Biochemist: A tryptophan flanked by acidic residues sits in a loop of our target, the Immunity MXAN-0049 protein domain-containing protein from Enterobacteriaceae.

The target sequence is: MTLDSCKFFVINFKPGGEGFPHYIDKEYTPELPTFNIHTALPELTVFCDHYTLRTTVDNLAGDYYPLDDLASDEMLSLCSALSVDYFNVPLSIELSDGREVSKHYNLFYLKKYLSIIDKDKSEYEIDDFITDDETVYCSKINRFIIKENLCDHLFFCTDIGKPVCSSDFKERFTKQGLVGIDFMAIDNNYKYDEWDN

The starting minibinder, 89 residues long, is: MSREAKEEAKGNVLDMMQRPVYEVEFMRDKNEEKIVDAAKEDADGVIDFLEFQKDHLEEAKEASPSKEEKVDALKEILDDAIEEVKKLQ

Structure prediction before any mutation:
């Protein structure tokens, strides 16, 4: 029996093959509101109740595209089952050849923004450019020790500007056959560099 | 610049570094009207905000020399935006 199973994982997009393009060009109708995902979501009432996404890619097959803010209905169901705090807007997808997507997709934003680094126990370098007396930002994290008593299953981790999930989320995602992302354990080997992220 | 503005600028820099350059160019073009509207209210403030992002990006070249080409391209995108704002003054 192992005692060192990692409890939290960084989510990265896993490109490759048909339906997992490295880049998704996106034209929305109506136009999306503008905001900075790294700081906060806007007032949610600024979103329409539906959007059409036009793209030149020839297929989408993944369940979560973190850099493109897209998630399948299956991904939403998993999030709801784990009480993840998210916002979504259903999409119609128009692919380049008039091909139909096999999944129904949504705009998907995590609503919970958390800093999870235990700065007393972790090893990191300060981002002197923006750090002040009230807020300390890291340019690098060399040993990422997570705060105790974290119960969330998927959230936007402000320490590294990426989604982070629990082991329960990862296990259910994988067991349900959902695809499109890689999980990187936040363990003793994990390193963060804001410039190589 | 306020702390809030610095946090916003950091978020923008992180976003730009996570995306390919051509996507950043595309997003800049889509946001042009918003930038112009903000500049009409406070052109010097918008210029300061964009210059801060350029300065932060310069750290990337020191920290990760392999990123020099990307950083230079991103700074050029910001330079173009600054020049457009200056034309409104």
């Amino acid at each position: 029996m192992t005692l060192d199973s990692c409890k939290f994982f960084v989510i990265n997009f896993k490109p490759g093959g048909e339906g997992f393009p490295h880049y998704i060009d996106k034209e929305y109708t109506p136009e999306l509101p503008t905001f900075n995902i790294h700081t906060a979501l806007p007032e949610l009432t600024v979103f329409c109740d539906h959007y059409t996404l036009r793209t030149t890619v020839d297929n989408l097959a993944g369940d979560y595209y973190p850099l493109d803010d897209l998630a399948s209905d299956e991904m939403l169901s998993l999030c709801s089952a784990l009480s993840v705090d998210y916002f979504n807007v259903p999409l119609s997808i128009e692919l380049s050849d008039g091909r139909e997507v096999s999944k129904h997709y949504n705009l998907f934003y995590l609503k919970k923004y958390l800093s999870i680094i235990d700065k007393d126990k972790s090893e990191y370098e300060i981002d002197d450019f923006i750090t002040d007396d009230e807020t300390v930002y890291c340019s690098k994290i060399n040993r990422f020790i997570i705060k105790e008593n974290l119960c969330d299953h998927l959230f936007f981790c402000t320490d590294i500007g990426k989604p982070v999930c629990s082991s329960d989320f990862k296990e259910r995602f994988t067991k349900q056959g959902l695809v499109g992302i890689d999980f990187m354990a936040i363990d003793n080997n994990y390193k963060y560099d804001e410039w190589d992220n | 610049m306020s702390r809030e503005a610095k946090e916003e600028a950091k978020g923008n820099v992180l976003d730009m570094m996570q995306r390919p350059v051509y996507e950043v160019e595309f997003m800049r073009d889509k946001n042009e009207e918003k930038i112009v509207d903000a500049a009409k209210e406070d052109a010097d403030g918008v210029i300061d905000f964009l210059e801060f992002q350029k300065d932060h990006l310069e750290e990337a070249k020191e920290a990760s020399p392999s990123k020099e080409e990307k950083v230079d391209a991103l700074k050029e995108i910001l330079d173009d935006a600054i020049e457009e704002v200056k034309k409104l003054q």

How do they meet?

Structural biologist: Every structure and outcome here is computed, not measured. That tryptophan, target W195, touches binder V13 and M17 in helix 1 and H56 and A60 in helix 3. Binder K10 forms salt bridges with target D127 and E194, while helix 2 rests against target Y23.

Biochemist: What do the binder mutations Y22E and S64K do?

Structural biologist: They are predicted to improve binding, and this variant becomes the running best. Loop residue S64 has no lasting partner, whereas lysine pairs with target D193 and D196, although binder K67 loses D196. Position 22 touches target Y23 either way. Charge complementarity is a plausible reason, but neither mutation is tested alone.

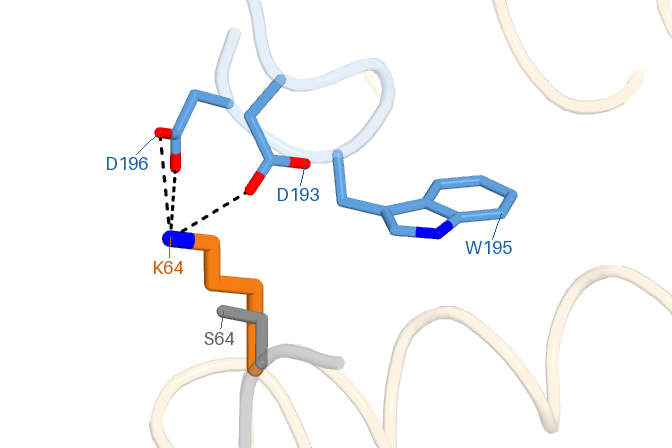
Binder S64K beside target D193, W195 and D196, with the old side chain gray, the new one orange and target residues blue. The close-ups each come from a single predicted structure, whose polar contacts are dashed; some don't hold up in repeat predictions, and the text doesn't count them.

Biochemist: And adding V13L and E59M?

Structural biologist: That is predicted to impair binding severely, so neither is kept. V13 lies against target W195, and E59 against target F129, near the like-charged D127. Removing that repulsion sounds helpful, but the variant cannot be placed reliably, leaving the cause unclear.

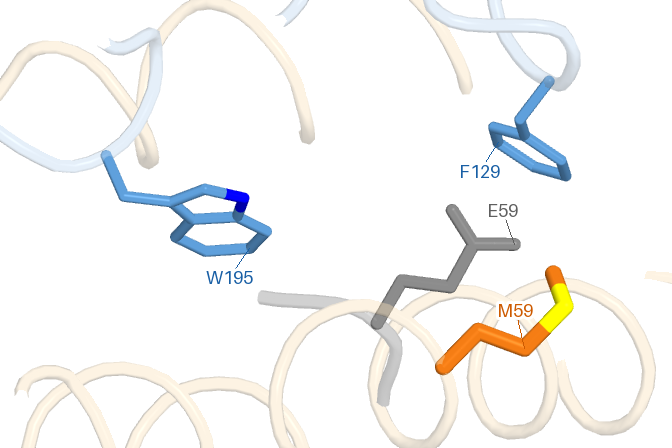
Binder E59M with target F129 and W195.

Biochemist: What about G11N, P20Q and K30H?

Structural biologist: These are also predicted to impair binding greatly, and are dropped. The original residues only graze the target: G11 at N36 and H38, P20 at H22 and Y23, K30 at E27 and E31. No dependable complex emerges. Crowding at 11 or losing proline's restraint on the loop might contribute.

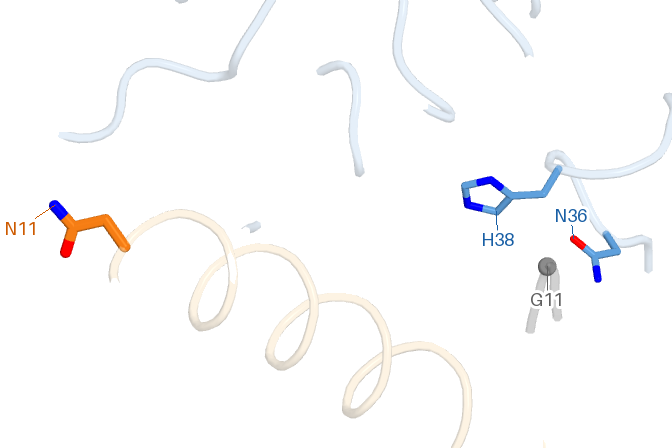
Binder G11N near target N36 and H38, with the variant laid onto the earlier design's pose.

Biochemist: How do G11Q, V13Y and the reversal E22Y fare?

Structural biologist: They are predicted to impair binding sharply, and the running best stands. All enlarge residues facing the target, near H38, W195 and Y23 respectively, and the bound arrangement becomes uncertain. Both larger replacements for V13 accompany heavy losses, hinting at limited room beside the tryptophan.

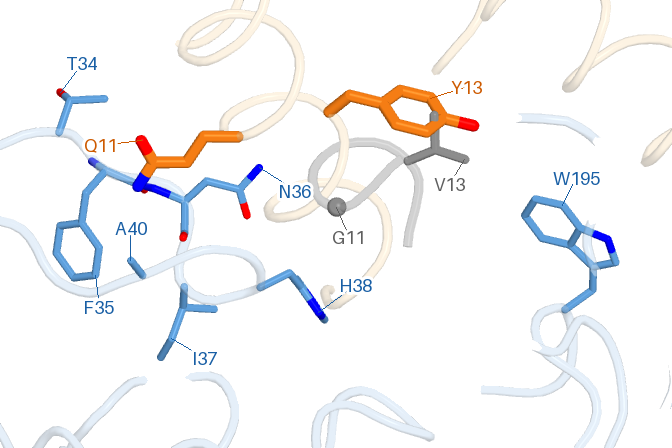
Binder G11Q and V13Y, laid onto the earlier design's pose, with target residues including N36, H38 and W195.

Biochemist: What happens with E7K, K30V and F52L?

Structural biologist: This set is predicted to improve binding and is carried forward. In helix 1, E7 hydrogen-bonds to target Y137; lysine instead lies along target T39 and I130 and forms a salt bridge with D132, which may suit that acidic loop. V30 gives up marginal contacts, and L52 retains target F129. The binder also shifts, bringing its R3 to the backbone of target D128 and T131, so credit is hard to assign.

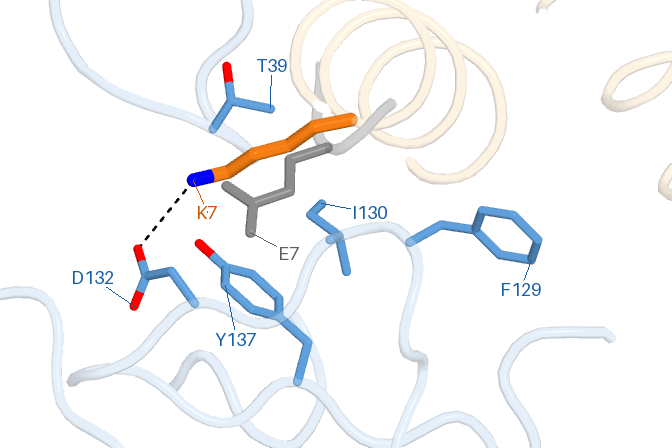
Binder E7K among target T39, F129, I130, D132 and Y137.

Biochemist: And E8Q with K34R?

Structural biologist: Predicted binding is essentially unchanged, so the running best stays. Glutamine preserves the hydrogen bond from E8 to target T39 and adds a backbone hydrogen bond with target N36, without evident benefit. Neither lysine nor arginine at 34 engages the target steadily here.

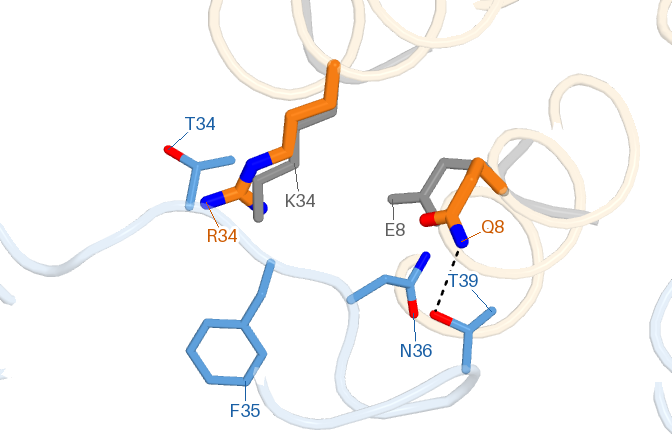
Binder E8Q and K34R with target T34, F35, N36 and T39.

Biochemist: What if D15V and E23M replace acids with hydrophobic residues?

Structural biologist: The pair is predicted to impair binding and is set aside. D15 rests on target H38, a contact valine loses. In helix 2, M23 keeps target Y23, adds H22 and removes a charge near target D68. However, the binder shifts, and its L14 also leaves H38. Those losses may outweigh the gains.

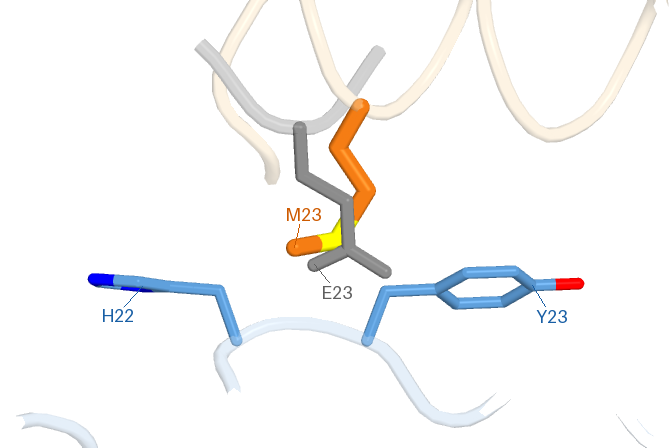
Binder E23M by target H22 and Y23, with the old binder laid onto the new pose.

Biochemist: In helix 3, what about F49K and H56T?

Structural biologist: Together they are predicted to impair binding, so both are discarded. F49 touches target F129, but lysine finds no stable partner. H56 leans on target W195, which the shorter threonine hardly reaches. Binder L52 loses F129 too, suggesting that helix 3 covers these aromatic rings less well.

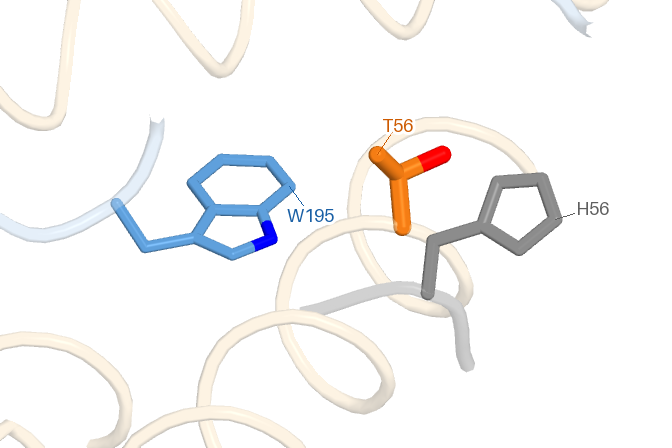
Binder H56T and target W195, with the old binder laid onto the new pose.

Biochemist: And G11S with H56L?

Structural biologist: This variant is predicted to improve binding and becomes the running best. Serine settles against target H38, which glycine only brushes. Position 56 moves from target W195 to F129, while binder K10 and L14 gain W195 and binder F49 leaves F129. Leucine's nonpolar surface plausibly suits the phenyl ring, though either mutation could drive the gain.

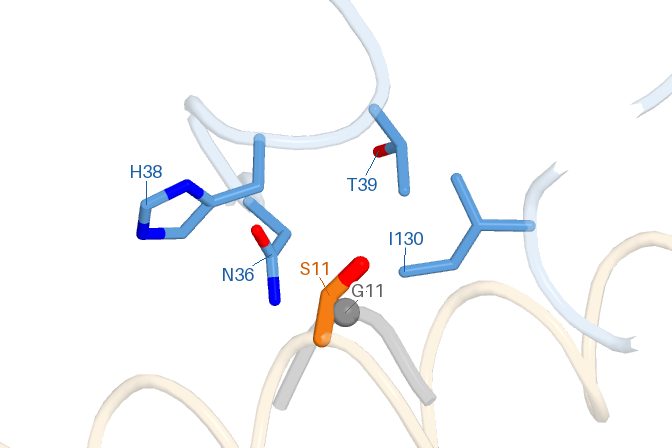
Binder G11S with target N36, H38, T39 and I130.

Biochemist: What follows from S11E and the reversal L52F?

Structural biologist: They are predicted to impair binding, so S11 and L52 remain. Glutamate trades target H38 for I130 and a hydrogen bond to N36. F52 still touches target F129, but binder L56 no longer does. The larger ring may displace its neighbor, or position 11 may prefer something small.

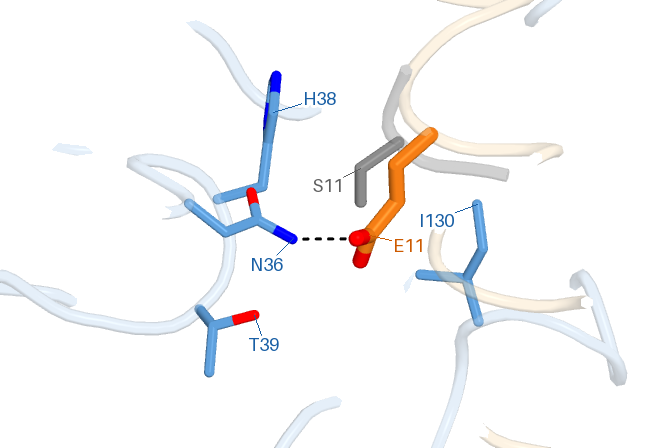
Binder S11E with target N36, H38, T39 and I130.

Biochemist: How about E8D and L14D?

Structural biologist: These mutations are predicted to impair binding drastically and are not retained. E8 only skims target N36, whereas L14 nestles among target Y137, E194 and W195. The variant has no trustworthy placement, but I suspect L14D, which would remove hydrophobic surface and put a negative charge beside E194.

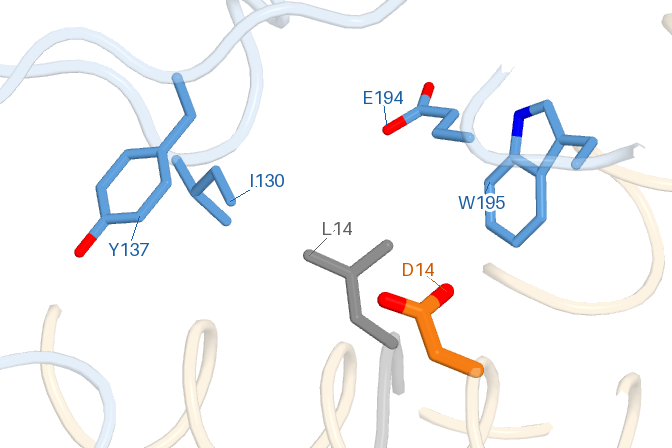
Binder L14D among target I130, Y137, E194 and W195.

Biochemist: And K10Y together with K34R?

Structural biologist: That combination is predicted to impair binding strongly, and both lysines stay. Tyrosine still touches target I130 and W195 and hydrogen-bonds to E194, but cannot reproduce the salt bridges from K10 to D127 and E194. That lost charge is a likely cause. Still, K34R may matter this time: in the running best, K34 now pairs with target E31 and hydrogen-bonds to T34, and arginine loses both interactions.

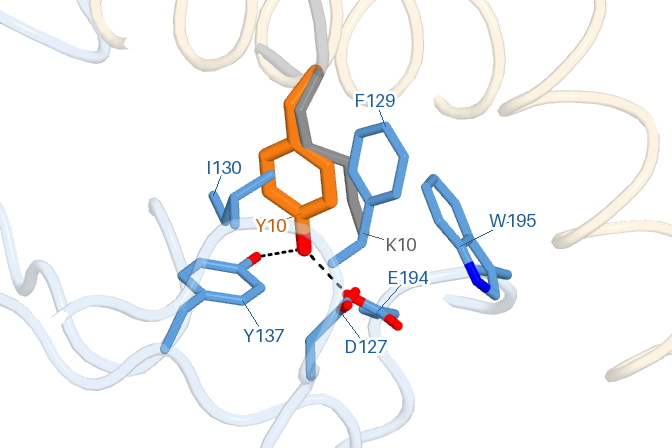
Binder K10Y with target residues including D127, I130, E194 and W195.

Biochemist: What does K6I do alongside E23M?

Structural biologist: The variant is predicted to impair binding greatly and is dropped. Position 6 keeps target F129. Methionine again touches target H22 and Y23, but forfeits the salt bridge E23 now makes with target K26, and binder R19 switches its hydrogen bond from the backbone of target L67 to that of H22. Both variants containing E23M lose ground, though neither isolates it.

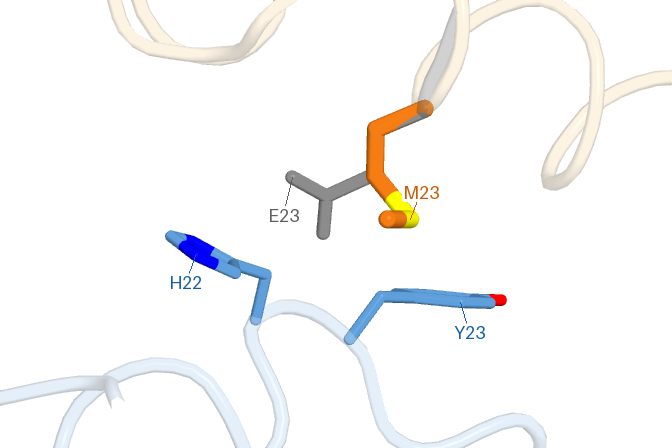
Binder E23M beside target H22 and Y23, with the old binder laid onto the new pose.

Biochemist: What about K7F, P20Q and V30R?

Structural biologist: They are predicted to impair binding severely, leaving the running best unchanged. Phenylalanine cannot replace the salt bridge from K7 to target D132, and glutamine removes a proline now resting on target Y23. V30 has only glancing contact with target E27. Without a credible bound structure, these remain possible explanations.

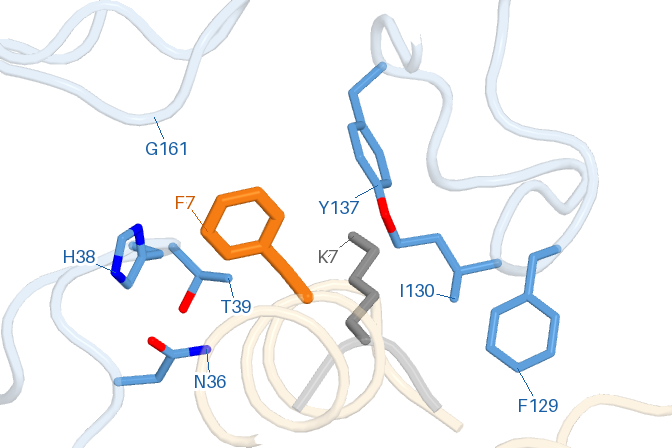
Binder K7F with target residues including T39, F129, I130 and Y137.

Biochemist: And L14I, M17V and L56Y?

Structural biologist: This set is predicted to impair binding heavily and is not adopted. L14 and M17 both touch target W195, and L56 touches target F129. The variant's position is unresolved. Perhaps shape matters as much as hydrophobicity: isoleucine and valine branch close to the backbone and suit helices less well, while tyrosine needs more room.

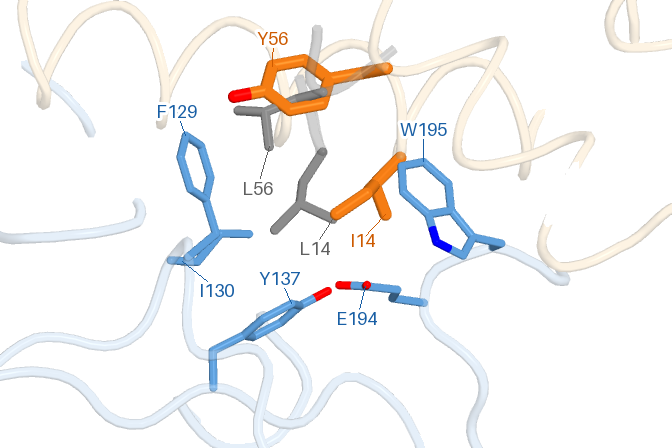
Binder L14I and L56Y with target F129, I130, Y137, E194 and W195.

Biochemist: Which design comes out best overall?

Structural biologist: The one carrying E7K, G11S, Y22E, K30V, F52L, H56L and S64K. Together these are predicted to improve binding greatly over the start, with a confidently modelled interface.

Its sequence is: MSREAKKEAKSNVLDMMQRPVEEVEFMRDVNEEKIVDAAKEDADGVIDFLELQKDLLEEAKEAKPSKEEKVDALKEILDDAIEEVKKLQ

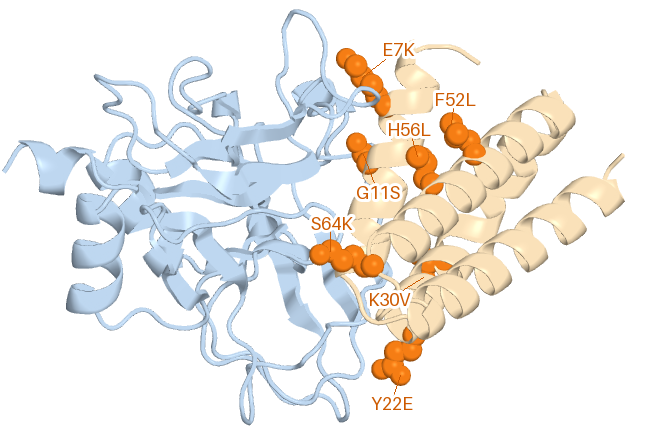
The whole final complex, with the target pale blue, the binder pale orange and side chains that differ from the start as orange spheres.

Biochemist: So what does this target want from a binder?

Structural biologist: The predictions favor a hydrophobic center bordered by positive charge. Binder V13, L14, M17 and A60 surround target W195, while leucines at 52 and 56 cover target F129. Lysines meet the target's acidic loops: K7 reaches D132, K10 reaches D127 and E194, and K64 and K67 reach D193 and D196. Elsewhere, the favored design has a small serine at 11 against target H38, proline at 20 against target Y23, glutamate at 23 opposite target K26, and lysine at 34 opposite target E31.

They disfavor variants that enlarge 11 beyond serine or 13 beyond valine, put an acid at 14, introduce beta-branching at 14 and 17, or strip the charge from 7, 10 or 23. Because the mutations always come in groups, each single-position preference remains an inference.